Scientist: A loop proline just ahead of a helix marks this site on the target, an HTH arsR-type domain-containing protein. The binder is an antibody Fv.

The target sequence is: MVQFVHPARQDITLAGVLAALADPARLMIVKSLIGQKDCMSCTAAAPCPDMAKSTLSNHFRVLREAGLIHTTKQGVEHRNAVRVADINARFPGLLKTILKHADE

The starting design is: VH: QVQLVQSGAEVKKPGASVKVSCKASGYNFRHGTMNWMRQAPGQGLEWMGWIDTSIDIPTYADKFQGRVTFTLDTSISTAYMELSRLRSDDTAVYYCARLYYDDYLFRYPDIWGQGTLVTVSS VL: DVVMTQSPLSLPVTLGQPASISCRSSQSLVDLFGDIQLHWYLQKPGQSPQLLIYELSNRYSGVPDRFSGSGSGTDFTLKISRVEAEDVGVYYCMQDLQGRYTFGQGTKLEIK

Structure prediction before any mutation:
């Protein structure tokens, strides 16, 4: 079983969040996860259908280590959800503002 | 049509525990937080904490840390609050209140349950 | 700990007259983008609280336009332009800084 390490809320930094979201693919992954009714697998949240599995996995790792997403194992797949409450508690208004402009 | 329906009133003795349920309907239960507040008779509102229903991680107010536990049963869209080592000053109406992660990413609860009276007789 | 202080705690009002409720925070509620994280709830007699105003001045869905919120980073006001019988209840301000909520003591509005 793969165990994922997630930073505690108080260890999430502004620089880490901004660096993780500076990549257009990671920004679209976060937008897709927020727009879904349920948590998504990595492949379901991919910005394009032909992205290499290793590239996609690295994007999720970067987001996870920055504190933007929470990953758990659910059956045979990984389930991902944005840590909205934690980001909002650390940086009020930041996530909302970034996602409002995500398609620029 | 969004509703939060809480379990019925309870009477407890000091030292016991109480577990209040909050069943959600009409929205995606796993896309937000469930907050817990209480209100002692004739008093104001007091926040006890919340649980992020998307990641199953609770946050407790400092006053209640060590006495309160928030849990979920996502198969029936239900949140639970358990308060242990009850005292007479824990007599209050306990409310659940949702925060929903929509396009606005609101940070405040909008829909509240009807409340559950817990009476702790000394 | 952000302390929220309301005044008055009791507010008798004549029907049709304006009412004003004050709330003060122990620290600024302005976020990184200039939005103020201050909200108002009404608890009508025998009911659970209901959201009235979010983020200083925005009326929640279904809230009449006679309700308005205003203020600065630490001083906030809820106004009711013409009080109606249905406005009776206890009004609470609430802050949500860093995901930890605190409420004011409440202001009980009554028709005299």
């Amino acid at each position: 079983m793969v165990q994922f390490v997630h930073p505690a809320r108080q260890d999430i930094t502004l620089a880490g969040v901004l660096a993780a979201l500076a990549d257009p693919a990671r920004l679209m992954i976060v937008k897709s996860l927020i727009g879904q009714k349920d948590c998504m697998s990595c492949t379901a949240a991919a910005p394009c259908p032909d992205m290499a599995k290793s590239t996609l996995s690295n994007h999720f790792r970067v987001l996870r280590e920055a504190g933007l997403i929470h990953t758990t194992k659910q059956g045979v797949e990984h389930r991902n959800a944005v840590r909205v409450a934690d980001i909002n508690a650390r940086f009020p208004g930041l996530l909302k503002t970034i996602l409002k402009h995500a398609d620029e | 049509q969004v509703q939060l329906v809480q379990s019925g009133a309870e009477v407890k003795k000091p030292g016991a525990s109480v577990k209040v349920s909050c069943k959600a309907s009409g929205y995606n239960f796993r896309h937000g937080t469930m907050n817990w507040m209480r209100q002692a008779p004739g008093q104001g509102l007091e926040w006890m904490g919340w649980i992020d229903t998307s990641i199953d991680i609770p946050t407790y107010a400092d006053k209640f840390q060590g006495r309160v536990t928030f849990t979920l049963d996502t198969s029936i869209s239900t949140a639970y609050m358990e308060l242990s080592r009850l005292r007479s000053d824990d007599t209050a109406v306990y409310y659940c209140a949702r925060l929903y992660y929509d396009d606005y990413l609101f940070r405040y609860p909008d829909i509240w349950g009807q409340g559950t009276l817990v009476t702790v007789s000394s | 700990d952000v302390v929220m202080t309301q005044s008055p705690l009791s507010l008798p009002v004549t029907l049709g007259q304006p009412a004003s409720i004050s709330c003060r925070s122990s620290q600024s509620l302005v976020d990184l983008f200039g939005d103020i994280q201050l909200h108002w709830y009404l608890q009508k007699p025998g009911q659970s609280p209901q959201l009235l105003i979010y983020e200083l001045s925005n009326r929640y869905s279904g809230v009449p336009d006679r309700f308005s919120g205003s203020g600065s980073g630490t001083d906030f006001t809820l106004k009711i332009s013409r009080v109606e019988a249905e406005d009776v209840g206890v009004y609470y301000c609430m802050q949500d800084l860093q995901g930890r909520y605190t409420f004011g003591q409440g202001t009980k509005l009554e028709i005299k």

Colleague: That proline is P92, and light D31 and heavy R107 start out against it. Binder residues carry the label heavy or light, unlabelled residues are the target's, and numbering runs sequentially along each chain. Every structure and outcome here is computed, with no experimental measurement behind it.

Scientist: What does heavy F106S + light G99L do, in CDR-H3 and CDR-L3?

Colleague: It brings a large predicted gain and becomes the incumbent, the design that later mutations build on. Light G99 only grazes A89, whereas leucine rests against both A85 and A89. Heavy 106 has no stable target contact before or after, and light D31 loses its packing on P92. Covering two small nonpolar helix residues with leucine plausibly helps, but the mutations arrive together, so neither can take the credit.

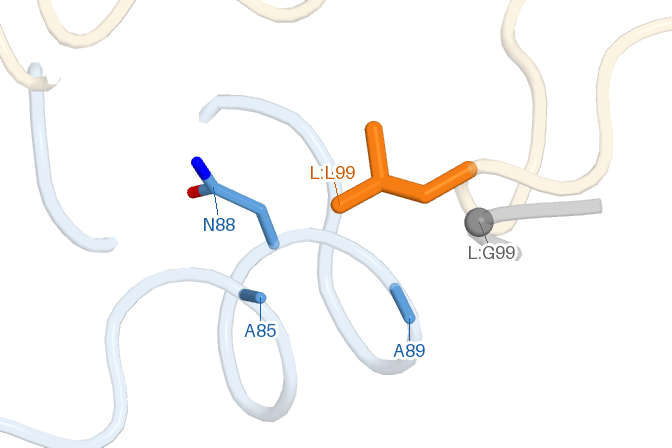
Light G99L is shown near A85, N88 and A89, with the old side chain gray, the new one orange and target residues blue. In every panel, a dashed line is a polar contact in that particular model; the text goes by what most predictions agree on, which may be fewer bonds.

Scientist: How about heavy S54Y, in CDR-H2?

Colleague: It is predicted to impair binding severely. The serine has a backbone hydrogen bond to R79, and with tyrosine the antibody has no reliable placement on the target. A large ring may not fit where this loop approaches the target's strand.

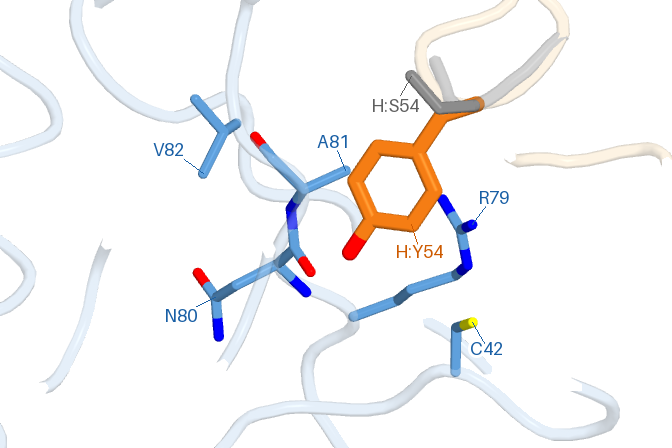
Heavy S54Y is overlaid on the incumbent's pose near R79, A81 and V82.

Scientist: And heavy I57V + heavy P109I, in CDR-H2 and CDR-H3?

Colleague: That variant underperforms badly in silico. Heavy I57 just brushes H70, and heavy P109 has no consistent contact. The variant's pose is uncertain, so contacts explain little. Removing proline could change the shape of CDR-H3, though either mutation may be responsible.

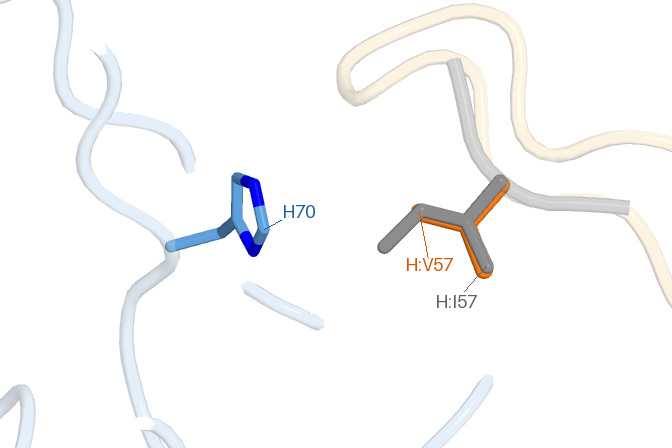
Heavy I57V is overlaid on the incumbent's pose beside H70.

Scientist: What happens with heavy I55W, in CDR-H2?

Colleague: It is a large predicted loss. Isoleucine lies against H70 on a target strand, while tryptophan leaves no dependable pose. I infer that its double ring needs more room than this spot offers.

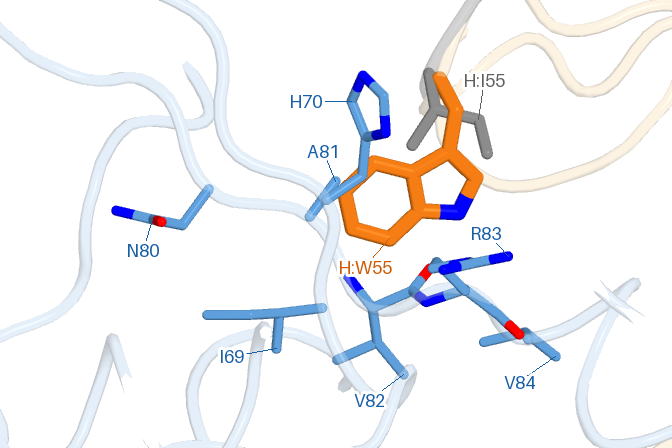
Heavy I55W is superimposed on the incumbent's pose near H70, A81 and V82.

Scientist: What about heavy I55Y + heavy R107I?

Colleague: The pair is computed to be strongly unfavorable. It replaces both the isoleucine on H70 and the CDR-H3 arginine that lies along N88 and P92, and no clear binding arrangement emerges. That fits a dislike of rings at heavy 55, but the arginine's removal could matter as much.

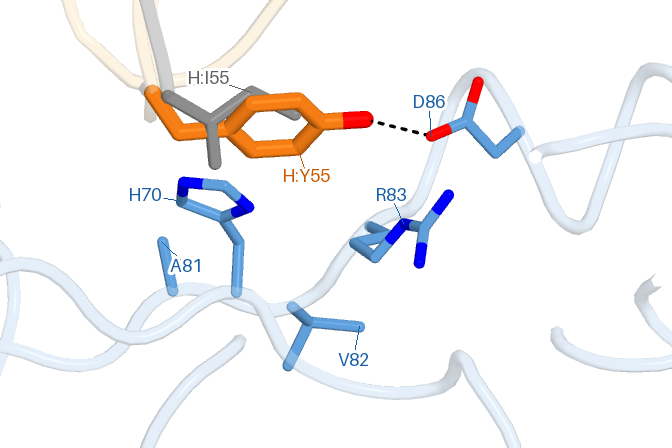
Heavy I55Y is shown with H70, A81, V82 and R83.

Scientist: And heavy R107Y alone?

Colleague: It underperforms by a wide margin in silico. Tyrosine keeps the arginine's packing on N88 and P92 and adds a hydrogen bond to the G93 backbone, while light E55 gains a salt bridge to K96. These contacts do not explain the loss. Arginine's charge or flexibility may matter, and a longer contact list is no guarantee of a better design.

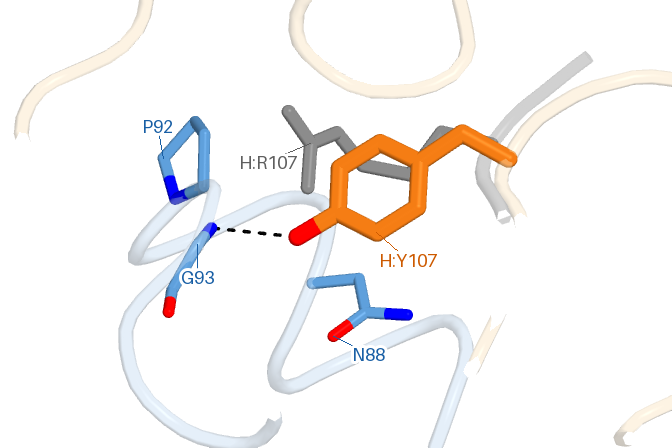
Heavy R107Y appears beside N88, P92 and G93.

Scientist: How does light R100P, in CDR-L3, fare?

Colleague: It is predicted to improve binding and joins the incumbent. Neither arginine nor proline holds a contact with the target, so the effect looks indirect. Light L97 now meets P92 and light E55 pairs with K96, while heavy W50 loses its packing on R9 and light L99 its packing on A85. Proline restricts the backbone and may settle CDR-L3 into a more suitable shape.

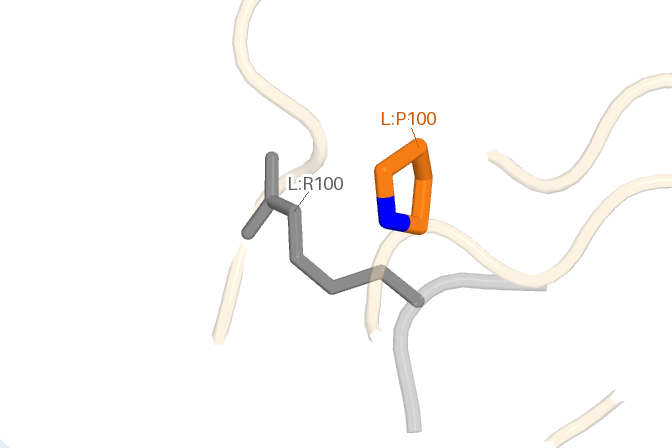
Light R100P is shown with no target residue near enough to draw.

Scientist: What does heavy Y101V do in CDR-H3?

Colleague: It causes a large predicted loss. Tyrosine sits on V84 and hydrogen-bonds to the backbone of A85, and with valine the complex has no trustworthy pose. A short, branched side chain probably cannot reach across to that helix as the ring does.

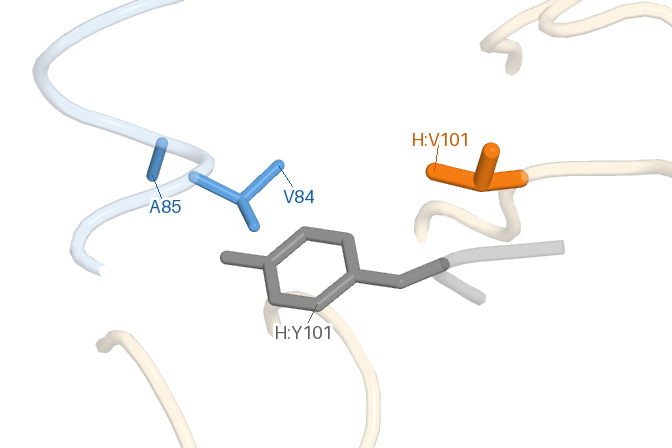
Heavy Y101V is overlaid on the incumbent's pose near V84 and A85.

Scientist: And heavy T59W, in CDR-H2?

Colleague: It is computed to be highly unfavorable. Threonine both hydrogen-bonds to R9 and rests against it, whereas the tryptophan variant cannot be placed with confidence. A compact hydroxyl-bearing residue seems better matched to that arginine than a bulky ring.

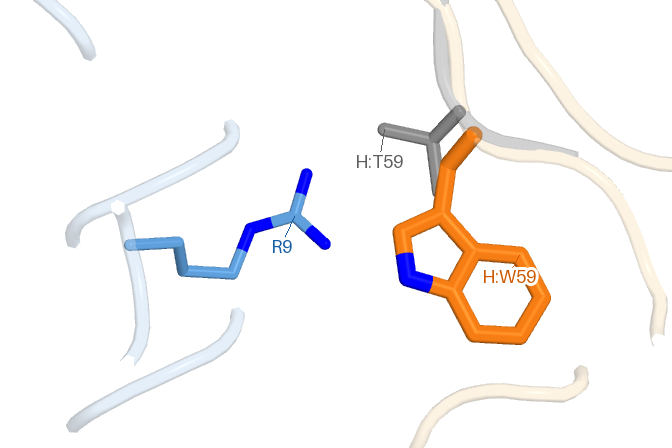
Heavy T59W is superimposed on the incumbent's pose beside R9.

Scientist: What about heavy Y104L, in CDR-H3?

Colleague: It is neutral in silico, so the incumbent stays. Tyrosine and leucine each only skim K96, which suggests that the ring contributes little at this edge of the interface.

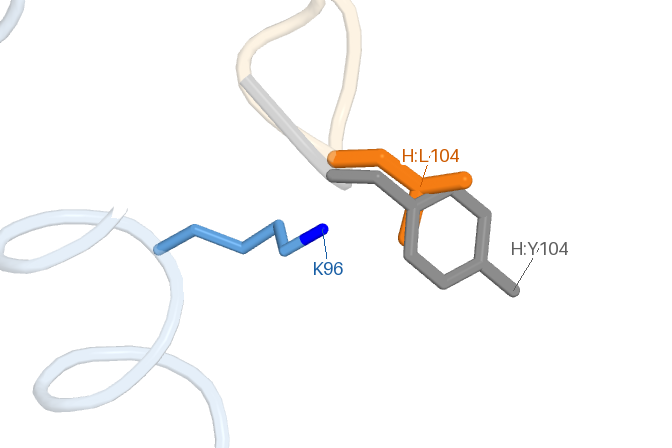
Heavy Y104L is shown next to K96.

Scientist: How does light L99Y compare?

Colleague: It is predicted to impair binding. In the incumbent, this CDR-L3 leucine lightly touches R9 and A89, but tyrosine finds no lasting contact. New packing of heavy R30 on R79 and heavy H31 on K37 does not make up the difference. A medium aliphatic side chain may fit here more easily than a long ring with a polar tip.

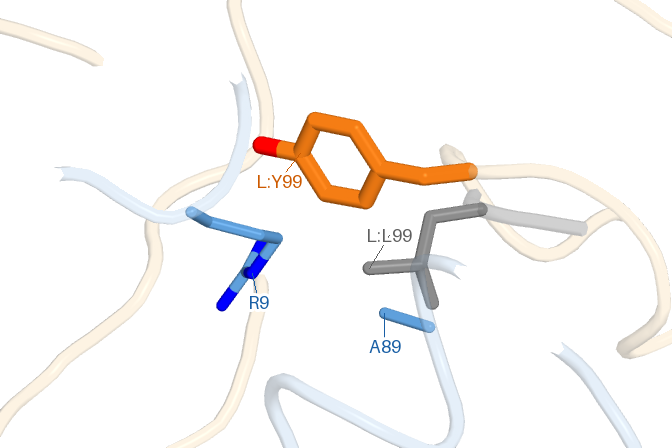
Light L99Y appears with R9 and A89.

Scientist: What comes of heavy S54T + heavy Y101F?

Colleague: Predicted binding is about unchanged, and the pair is not carried forward. Heavy S54 now only grazes A81 and V82, while threonine lies against A81 and has a backbone hydrogen bond to R79. Phenylalanine covers V84 and A85 without the tyrosine's hydrogen bond. Elsewhere, heavy L105 gains a backbone hydrogen bond to N88, and light E55 loses its salt bridge with K96. Set beside the valine result, this suggests that the ring at heavy 101 matters more than its hydroxyl, although the paired mutations could offset each other.

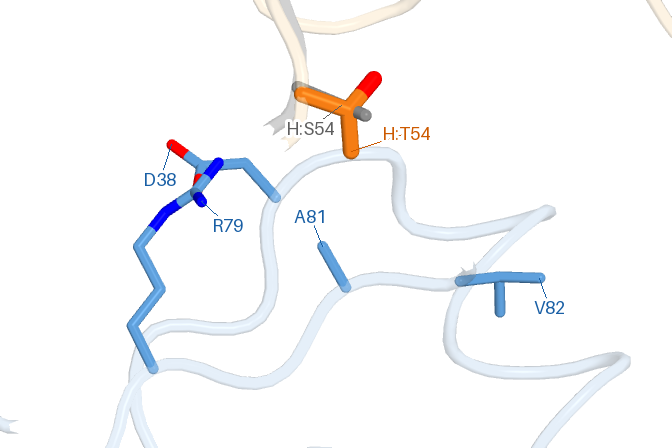
Heavy S54T is shown near R79, A81 and V82.

Scientist: And light D31K, in CDR-L1?

Colleague: It underperforms sharply in silico. The aspartate sits against P92 in the incumbent, and lysine leaves the pose unresolved. The mutation both reverses the charge and lengthens the side chain, and either could disturb the fit against the target's loop.

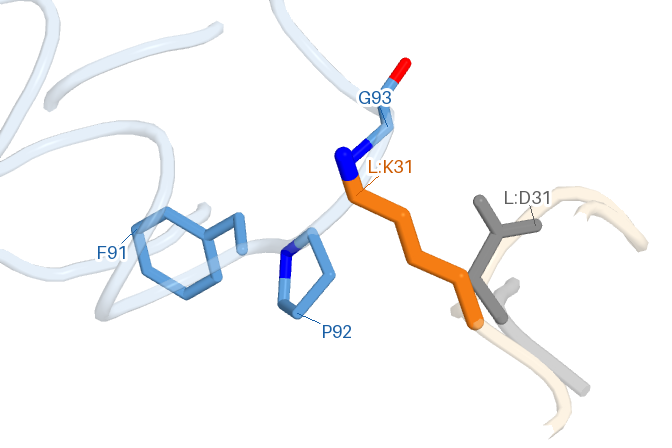
Light D31K is overlaid on the incumbent's pose near F91, P92 and G93.

Scientist: What does heavy L105F do in CDR-H3?

Colleague: It gives a predicted loss. Leucine nestles among I34, L95 and K96, and phenylalanine keeps those neighbors while also reaching V84 and L99. The contacts alone do not account for the result. This largely hydrophobic patch between helices may suit a branched side chain better than a rigid, flat ring.

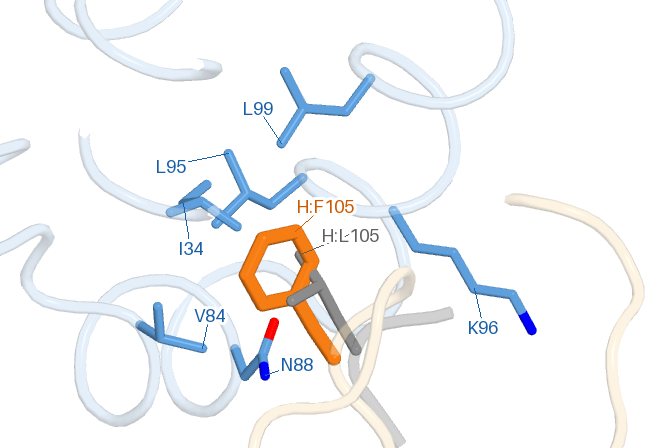
Heavy L105F is shown among I34, V84, L95, K96 and L99.

Scientist: How about heavy D52F, in CDR-H2?

Colleague: It is predicted to impair binding greatly. Aspartate makes only glancing contact with A85, yet phenylalanine yields no convincing pose. So light a contact hardly explains that, but space may be tight, or the aspartate may support its own loop.

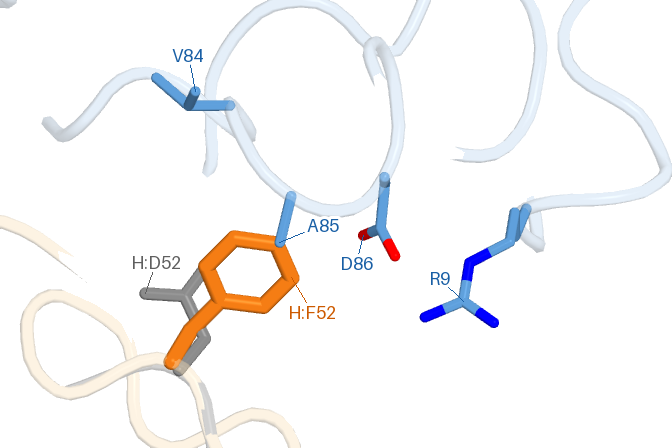
Heavy D52F is superimposed on the incumbent's pose near R9, A85 and D86.

Scientist: And heavy D52T + heavy Y101T?

Colleague: Together they are computed to be very unfavorable. The aspartate near A85 and the ring on V84 both go, and the antibody's placement becomes uncertain. This agrees with the single mutations at these positions, without showing which threonine costs more.

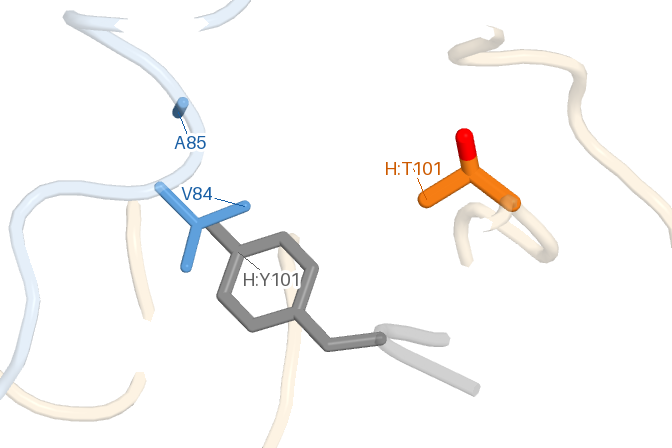
Heavy Y101T is overlaid on the incumbent's pose beside V84 and A85.

Scientist: What happens with light F33A, in CDR-L1?

Colleague: It outperforms the incumbent in silico and replaces it. Phenylalanine spans G93, L94 and T97, while alanine touches only G93. However, light D31 now reaches G93, and light L32 gains packing on F91 and a hydrogen bond from its backbone to that of P92. Heavy L105 gives up K96, and heavy R107 gives up P92. Removing the ring may let CDR-L1 lie closer along the target's loop, near enough for the main chains to pair.

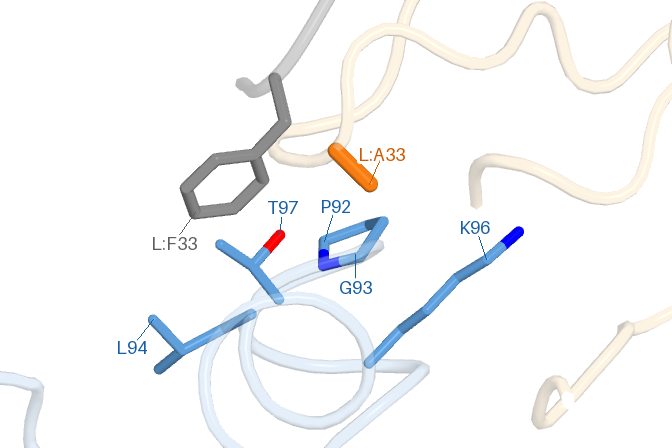
Light F33A appears with P92, G93, L94 and T97.

Scientist: And heavy H31F + light L32A, in CDR-H1 and CDR-L1?

Colleague: That variant is roughly level in silico, so the incumbent stands. Heavy H31 brushes I34, whereas phenylalanine leans on K37. Alanine at light 32 keeps the G93 contact and the main-chain hydrogen bond with P92, but sheds the leucine's packing on F91, P92 and L94. Heavy L105 regains K96, heavy Y101 loses its hydrogen bond to A85, and light A33 leaves G93. The backbone at light 32 may matter more than its side chain, unless the heavy mutation compensates.

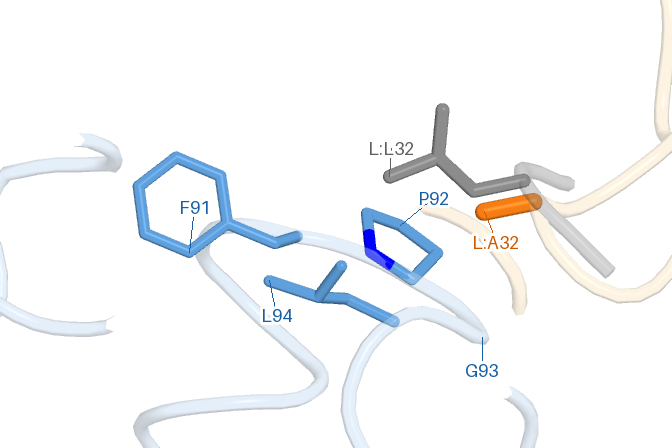
Light L32A is shown with F91, P92, G93 and L94.

Scientist: Which design comes out best overall?

Colleague: The one carrying heavy F106S + light G99L + light R100P + light F33A. It is a large predicted gain over the start, and its interface is modelled with confidence.

Its sequence is: VH: QVQLVQSGAEVKKPGASVKVSCKASGYNFRHGTMNWMRQAPGQGLEWMGWIDTSIDIPTYADKFQGRVTFTLDTSISTAYMELSRLRSDDTAVYYCARLYYDDYLSRYPDIWGQGTLVTVSS VL: DVVMTQSPLSLPVTLGQPASISCRSSQSLVDLAGDIQLHWYLQKPGQSPQLLIYELSNRYSGVPDRFSGSGSGTDFTLKISRVEAEDVGVYYCMQDLQLPYTFGQGTKLEIK

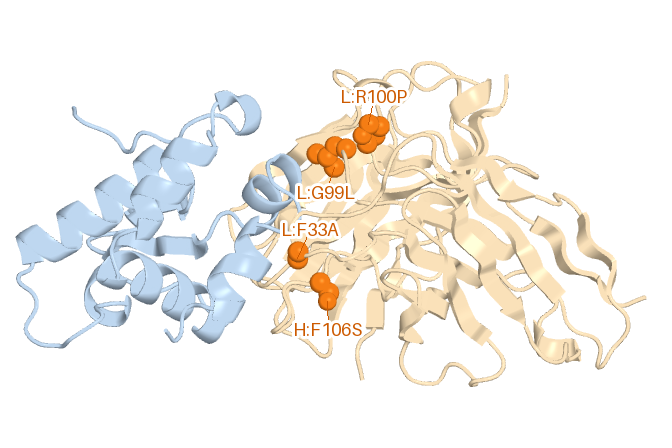
The whole final complex shows the target in pale blue and the binder in pale orange, with side chains that differ from the start as orange spheres.

Scientist: So what does this target want from a binder?

Colleague: On the helices, the predictions favor nonpolar side chains of the right shape: an aromatic ring at heavy 101 over V84, leucine at heavy 105 against I34 and L95, and leucine at light 99 by A89. In CDR-H2 they favor isoleucine at heavy 55 on H70, a small residue at heavy 54 near R79, threonine at heavy 59 for R9, and keeping heavy D52.

Around the P92 loop, they favor aspartate at light 31, a main-chain hydrogen bond from light 32 and a small side chain at light 33. Heavy R107 lies on N88, and proline at light 100 seems to help indirectly. Light D35 and light E55 offer negative charge to K96, though no variant tests them directly.

The predictions argue against large rings at heavy 52, 54, 55, 59, 105 and 107 or at light 33 and 99, against short side chains at heavy 101, and against lysine at light 31. A close fit appears to count for more here than added bulk or extra contacts.